Fitting an antibody to a helical site on a PqqD family chaperone

A surface that mixes hydrocarbon with charge poses a chemical problem: a binder must cover the nonpolar side chains without stripping water from charged groups that are then left unpaired. The target here, a PqqD family peptide modification chaperone from a Candidatus Aenigmatarchaeota archaeon, presented such a surface, with isoleucine and valine lying among arginine, lysine and aspartate on a largely helical site.

Target sequence: MLENKKPLLAKNLKIIEYVGILYATFDGERIWEIDRGTYAVMRMCDGKKTVKEIAKEIAEKIDSTVEDVLPTLERILTDLEKHKFITFL

Starting antibody Fv, heavy and light variable domains: VH: EVQLVESGGGLVQPGGSLRLSCAASGFTFSSSEMHWVRQAPGKGLEWVAGINIGDGSTYYADSVKGRFTISADTSKNTAYLQMNSLRAEDTAVYYCARAATVENLQFAYWGQGTLVTVSS VL: DIQMTQSPSSLSASVGDRVTITCRASQDVDIHLAWYQQKPGKAPKLLISWVIFPRSGVPSRFSGSGSGTDFTLTISSLQPEDFATYYCQQDYGLPLTFGQGTKVEIK

Structure prediction before any mutation:
Amino acid sequence: MLENKKPLLAKNLKIIEYVGILYATFDGERIWEIDRGTYAVMRMCDGKKTVKEIAKEIAEKIDSTVEDVLPTLERILTDLEKHKFITFL
Amino acid sequence: EVQLVESGGGLVQPGGSLRLSCAASGFTFSSSEMHWVRQAPGKGLEWVAGINIGDGSTYYADSVKGRFTISADTSKNTAYLQMNSLRAEDTAVYYCARAATVENLQFAYWGQGTLVTVSS
Amino acid sequence: DIQMTQSPSSLSASVGDRVTITCRASQDVDIHLAWYQQKPGKAPKLLISWVIFPRSGVPSRFSGSGSGTDFTLTISSLQPEDFATYYCQQDYGLPLTFGQGTKVEIK
Repeated sequence: MLENKKPLLAKNLKIIEYVGILYATFDGERIWEIDRGTYAVMRMCDGKKTVKEIAKEIAEKIDSTVEDVLPTLERILTDLEKHKFITFL
Repeated sequence: EVQLVESGGGLVQPGGSLRLSCAASGFTFSSSEMHWVRQAPGKGLEWVAGINIGDGSTYYADSVKGRFTISADTSKNTAYLQMNSLRAEDTAVYYCARAATVENLQFAYWGQGTLVTVSS
Repeated sequence: DIQMTQSPSSLSASVGDRVTITCRASQDVDIHLAWYQQKPGKAPKLLISWVIFPRSGVPSRFSGSGSGTDFTLTISSLQPEDFATYYCQQDYGLPLTFGQGTKVEIK
């Protein structure tokens, strides 16, 4: 179950802000635009919290539930893993 | 289940006063932030006032500051909007809405609204 | 004050179309961006919190994104029940401010 895994942000990923837009890059040559919601999720990927625990923190801050947050969170984390921006521990 | 029920709207002449009530149930009222948002006929949403019930802090849009007073009575689970020196441009449907925390002033819960008409 | 400017003010689209509504903040609002749906005669309904997180019961065709000052609400396949006015809202700072609204009409 993905919800029990612990996502960890890649140490060599750089986040650059240019003209109010966030970009992720490993080497400055290939860049990806990152929305603010995705960036907030990335900052929670410390390799210590499970996906479910991250969903709980988000739910508490937006007055929602884990059940409502978890599908969107899992989709984001899956996409981040595909780009190698995170790994699951 | 969270419920918010507004009352107290009506027709009033310019310069008059009116008090709106928002009866709340289904959540811990004493630790909530309650807000008023209005919508003039055919127009968009405009935030009016808010109260952090826990610490008593109040906040107002410039357009109503000095004329409107937001308050709450925790014994009745009710928020109020006292509207004085009313103007034609205050004509709107007034909604009460609940924010859960200071960090999230986004409103998952709204009342059905109460119409205030200010006309000469 | 943080001004929120929506575009377009209105649009007409057919059932099944992809619809995109944009919202520009006059300054960076970080994650503090929400979207509401409002149907005539009803209170607004919170659709999306924190740019991207849909609320309970919101269909999967609704999604949000954005970075910096530019945010979007996308309806991937417009349905007849999506006929409504949509508002963005920032809660980064007081006063809380809404966009002027985008009216979506079904052709």

Residues are numbered sequentially along each chain, not by an antibody scheme. All structures and binding effects were computed, and none was measured.

In the starting model, light Trp50, Ile52 and Phe53 of CDR-L2 lay against the target's helices, together covering its Ile58, Ile62, Val69 and Ile76. Light Asp28 and Asp30 formed salt bridges with target Arg36, while heavy Arg98 and Glu103 paired with target Asp63 and Lys61, respectively. This design was the first running best, and each variant was made from the running best of the moment and compared with it.

1. Heavy I53V/S57N left predicted affinity about the same. Both positions lay in CDR-H2, and neither held a lasting contact with the target before or after. Removing a methyl group and exchanging a hydroxyl for an amide probably mattered little away from the interface. The starting design remained the running best.

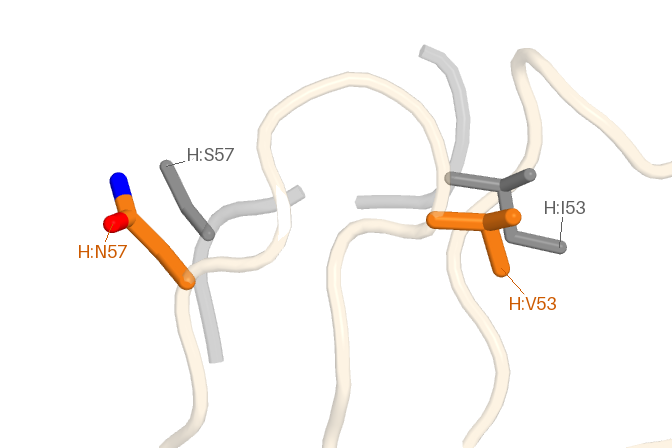
Heavy I53V/S57N is shown with old side chains in gray and new ones in orange; target residues, blue in the close-ups, are too distant to appear here. These views use one predicted model apiece and draw its polar contacts as dashes; the discussion ignores those that don't recur across predictions.

2. With heavy T101S, in CDR-H3, predicted binding was essentially unchanged. Threonine only grazed target Lys61, and serine did likewise. The methyl group that distinguishes them seemed to contribute little, and the substitution was not kept.

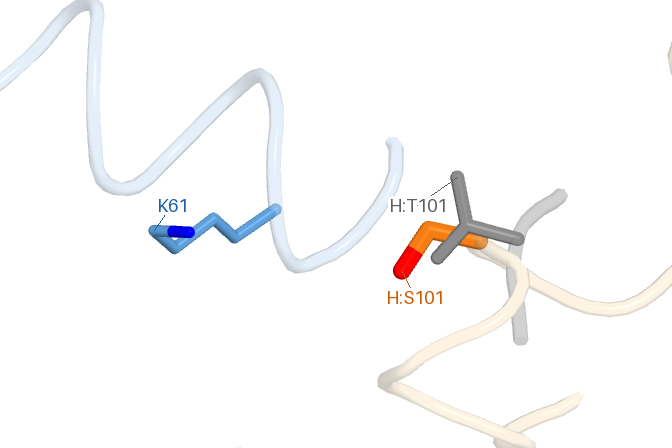
Heavy T101S is shown beside target Lys61.

3. Light D28F/I31W, in CDR-L1, was predicted to bind better and became the running best. Light Asp28 had paired with target Arg36 while sitting near the like charge of target Glu17; phenylalanine gave up both interactions and rested against the arginine. Light Ile31 had touched target Gly37, whereas the larger tryptophan reached Tyr39, Ala40 and Arg43 on that helix. Light Val51, Phe53 and Gly66 also gained contacts with target Gly37, Val41 and Asp35, respectively. An indole can cover a broad stretch of helix, which may explain the gain, but this variant alone could not separate the two substitutions.

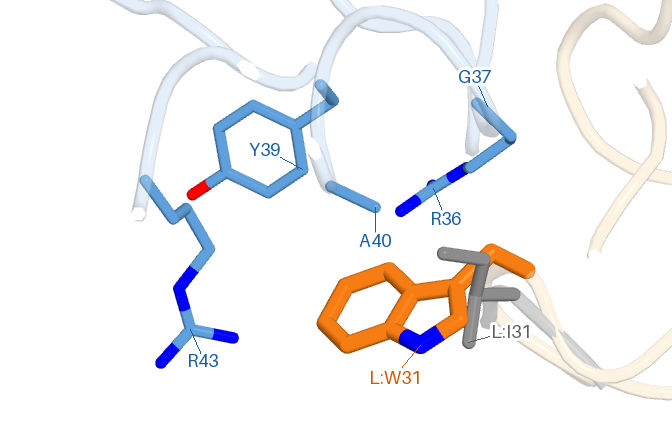
Light I31W is shown with target Arg36, Gly37, Tyr39, Ala40 and Arg43.

4. Predicted affinity decreased sharply with heavy E103M/light D30G, and the pair was discarded. In the running best, heavy Glu103 of CDR-H3 no longer held a steady contact, but light Asp30 of CDR-L1 still formed a salt bridge with target Arg36. The variant could not be placed reliably on the target, so its contacts were unknown. Losing that charge pair and loosening the loop with glycine is a plausible cause, although the methionine could have contributed.

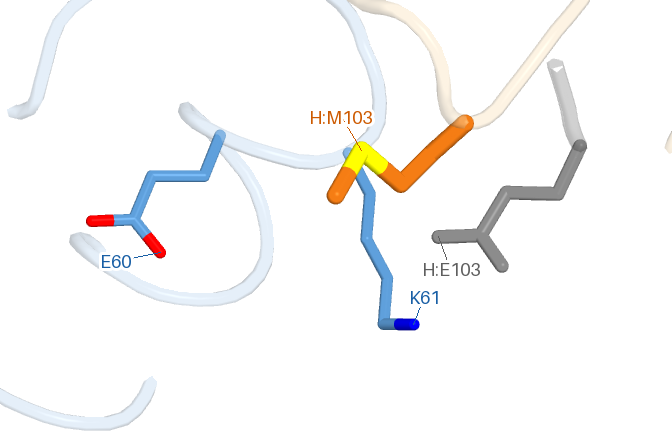
Heavy E103M is shown near target Glu60 and Lys61, with the variant laid onto the earlier design's pose.

5. Light W50F/F53Y, in CDR-L2, was expected to reduce affinity greatly and was not kept. Light Trp50 had covered target Ala40, Ile58, Lys61 and Ile62, and light Phe53 had nestled among target Val41, Ile58, Ile62, Val69, Thr72 and Leu73. No dependable binding arrangement emerged for the variant. A tyrosine hydroxyl might be costly to bury in such nonpolar surroundings, though the ring at light position 50 shrank at the same time.

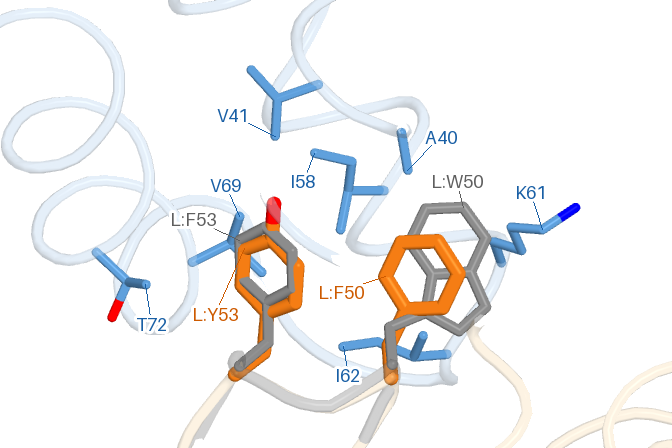
Light W50F/F53Y is shown among target Ala40, Val41, Ile58, Lys61, Ile62, Val69 and Thr72.

6. Light V51A, also in CDR-L2, was predicted to bind far worse, so valine stayed. It had lain against target Gly37, and with alanine the model of the complex became uncertain. Glycine leaves a helix backbone exposed, and a branched side chain may fill the space above it or brace the binding loop. That small contact alone hardly explains so large a loss.

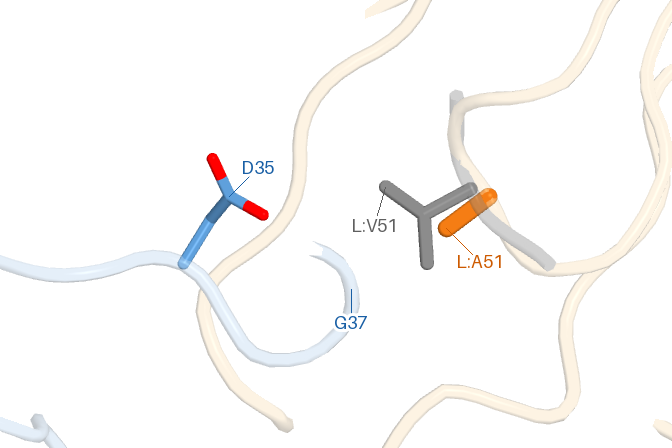
Light V51A is shown with target Asp35 and Gly37.

7. Light W50N made no appreciable difference to predicted affinity and was not carried forward. Of the tryptophan's partners, asparagine retained only target Ile62. Light Trp31 also lost target Tyr39 and Arg43, and light Val51 lost target Gly37, while light Asp30 gained a salt bridge with target Arg43 that may have compensated. A large ring thus appeared dispensable here, which points toward F53Y as the problem in variant 5 without proving it.

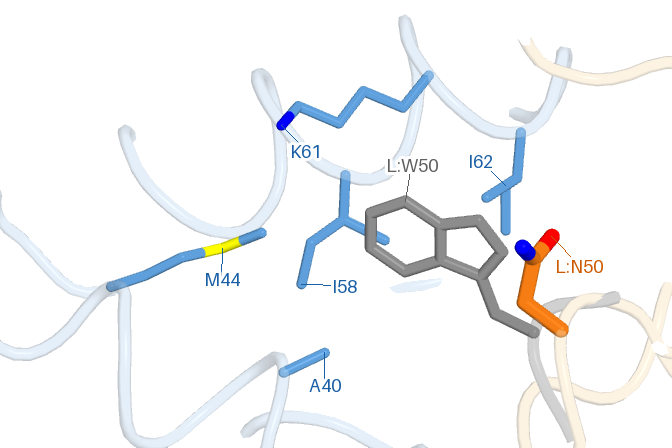
Light W50N is shown with target Ala40, Met44, Ile58, Lys61 and Ile62.

8. Predicted affinity increased with heavy I53V/Q106I, which became the running best. Heavy position 53 again stayed clear of the target. In CDR-H3, heavy Gln106 had only brushed target Ile62, whereas isoleucine packed against it, and heavy Ala100 and Thr101 settled onto target Ile62 and Lys61, respectively. Replacing a polar amide with hydrocarbon beside an isoleucine is the likelier source of the gain, since I53V had been part of a neutral pair in variant 1. Neither was tested alone, and both were carried forward.

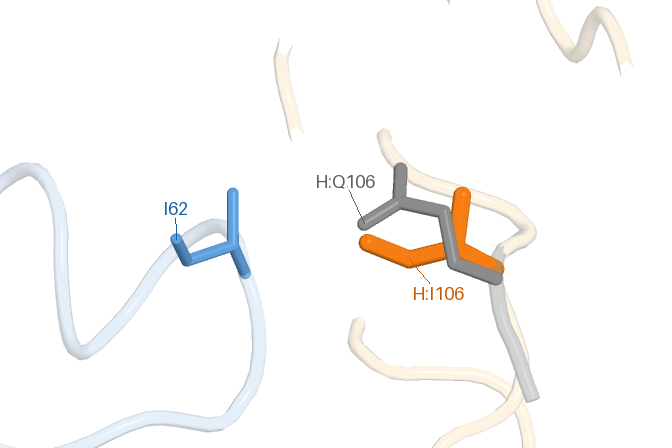
Heavy Q106I is shown beside target Ile62.

9. Heavy A99I/light I52K was predicted to bind much worse and was dropped. Heavy Ala99 of CDR-H3 had skimmed target Asp63, and isoleucine held no stable contact. Light Lys52 kept the isoleucine's contacts with target Gly37 and Ile76 and added a salt bridge with target Asp35. Other contacts appeared too, including a salt bridge from heavy Glu103 to target Lys61, so the contacts do not explain the loss. Partly burying a lysine can cost more than a charge pair repays, and the bulkier heavy Ile99 might have strained its loop.

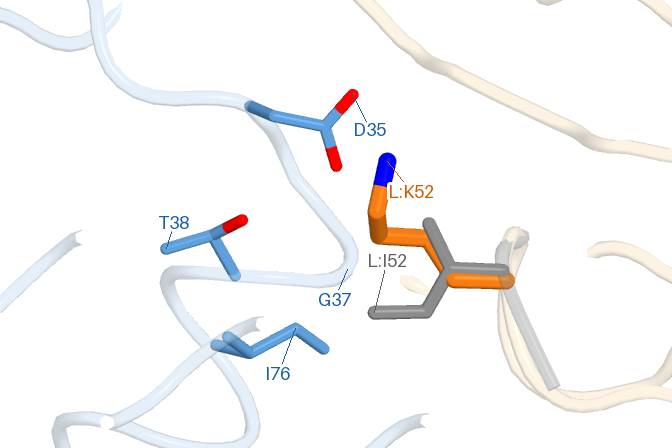
Light I52K is shown with target Asp35, Gly37, Thr38 and Ile76.

10. The combination heavy I106L/light F53L was expected to reduce affinity, and the running best stood. Heavy Leu106 still met target Ile62. Light Leu53 kept target Ile62 and Thr72 but no longer reached Val41, Ile58, Val69 or Leu73. Incomplete filling of this hydrophobic patch seems the likelier cause, though the substitutions were not separated. New contacts elsewhere, including a hydrogen bond from heavy Thr101 to the backbone of target Lys61, evidently did not make up the difference.

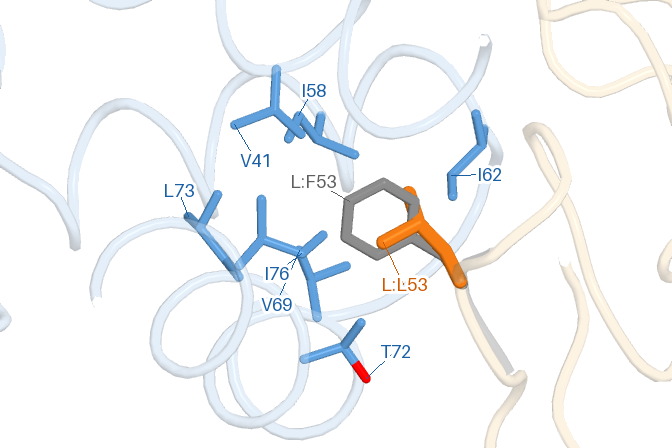
Light F53L is shown among target Val41, Ile58, Ile62, Val69, Thr72, Leu73 and Ile76.

11. With heavy A100S/N104R, in CDR-H3, predicted affinity decreased steeply, and neither substitution was kept. Heavy Ala100 had rested on target Ile62 and Asp63, while heavy Asn104 had lain against target Lys61 and hydrogen-bonded to its backbone. The variant gave no trustworthy complex to inspect. Arginine may have broken that bond and brought positive charge near the lysine, and serine may have put a hydroxyl where a small nonpolar group fitted.

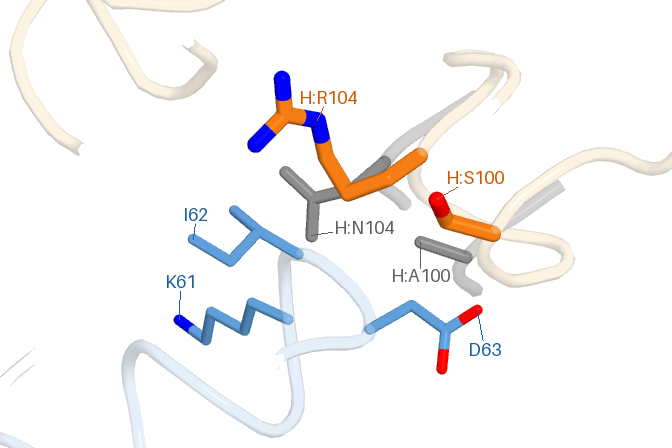
Heavy A100S/N104R is shown with target Lys61, Ile62 and Asp63.

12. Light I52L was expected to enhance affinity and became the running best. Leucine preserved the contacts with target Gly37 and Ile76 and also reached target Asp35, while the backbone of light Gly68, in the framework, gained a hydrogen bond to target Arg36. Because the two side chains are isomers, the benefit probably came from shape: branching farther from the backbone may have allowed a closer fit. Lysine had touched the same target residues in variant 9, but leucine did so without a charge.

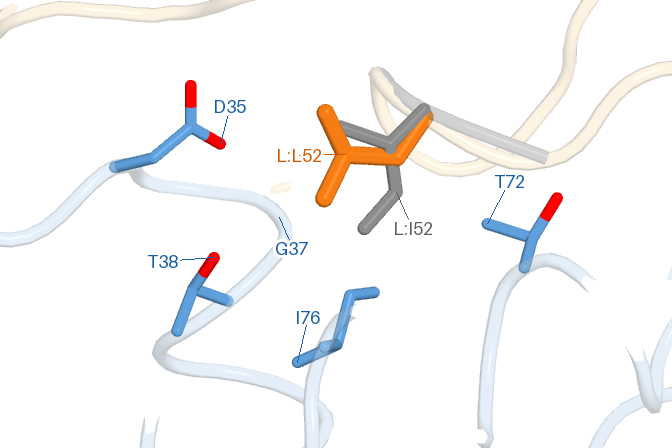
Light I52L is shown with target Asp35, Gly37, Thr38, Thr72 and Ile76.

13. Light W31I/L52I, which restored two starting residues, was predicted to bind far worse and was set aside. Light Ile31 touched target Gly37 and Ala40 but missed Tyr39 and Arg43, and light Ile52 lost target Asp35. Light Trp50, Val51 and Phe53 also slipped off target Ala40, Gly37 and Val41, respectively. Undoing variant 12 presumably accounted for part of the drop, and its size suggested that the tryptophan mattered as well, perhaps by helping to seat CDR-L2.

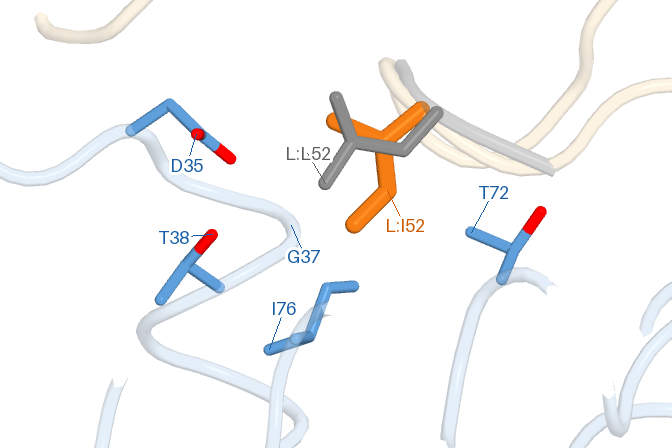
Light L52I is shown with target Asp35, Gly37, Thr38, Thr72 and Ile76.

14. Predicted affinity held roughly level with light F28L/P54G, so the running best was unchanged. Light Leu28 lay on target Gly20 instead of Arg36. In CDR-L2, light Pro54 had only glancing contact with target Asp68 and Thr72, and glycine kept just the former. Light Gly68 lost its hydrogen bond to target Arg36, while light Arg55 gained contact with target Ser64. Neither the aromatic ring nor the proline seemed essential, unless opposing effects cancelled.

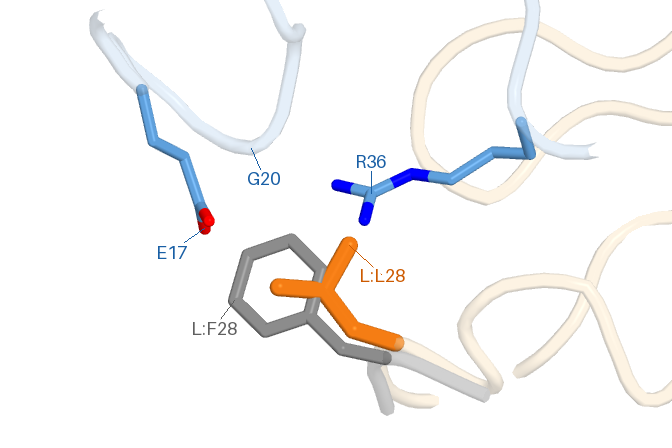
Light F28L is shown with target Glu17, Gly20 and Arg36.

15. Light F28D, a return to the starting residue, was predicted to bind better and became the running best. Aspartate replaced the ring's packing against target Arg36 with a salt bridge, which apparently outweighed the renewed closeness to negatively charged target Glu17. This suggested that I31W had supplied the gain in variant 3 and that D28F had merely travelled with it, although the background had changed in between.

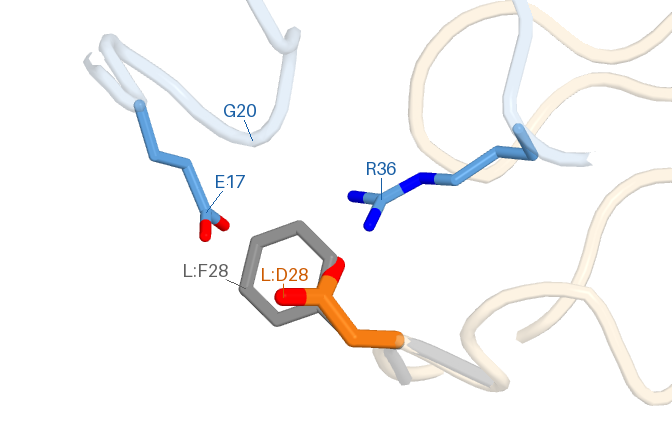
Light F28D is shown with target Glu17, Gly20 and Arg36.

Variant 15 was the best design overall. It was predicted to bind far better than the start, with a confidently modelled interface, and differed from it by heavy I53V/Q106I and light I31W/I52L.

Final sequence: VH: EVQLVESGGGLVQPGGSLRLSCAASGFTFSSSEMHWVRQAPGKGLEWVAGINVGDGSTYYADSVKGRFTISADTSKNTAYLQMNSLRAEDTAVYYCARAATVENLIFAYWGQGTLVTVSS VL: DIQMTQSPSSLSASVGDRVTITCRASQDVDWHLAWYQQKPGKAPKLLISWVLFPRSGVPSRFSGSGSGTDFTLTISSLQPEDFATYYCQQDYGLPLTFGQGTKVEIK

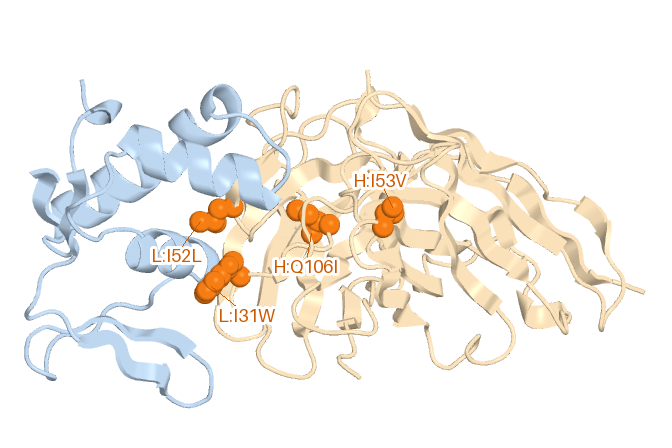
The whole final complex is shown with the target in pale blue, the binder in pale orange and the side chains that differ from the start as orange spheres.

For this target, the predictions favor a nonpolar center built on CDR-L2: light Phe53 in the patch around target Val41, Ile58, Ile62 and Val69, with light Val51 and Leu52 over target Gly37. They favor extending that center with a broad aromatic at light position 31 and, probably, a branched hydrocarbon at heavy position 106 against target Ile62. Around it, the favored design keeps polar partners: light Asp28 and Asp30 for target Arg36, heavy Arg98 for target Asp63, and heavy Asn104 for the backbone of target Lys61. Light positions 50 and 54 and heavy position 101 appeared more tolerant.

The predictions argue against shrinking light Val51. Less certainly, because the substitutions came in pairs, they also disfavor a smaller or hydroxylated residue at light position 53, lysine at light position 52, loss of light Asp30, and added bulk or polarity at heavy Ala99, Ala100 and Asn104.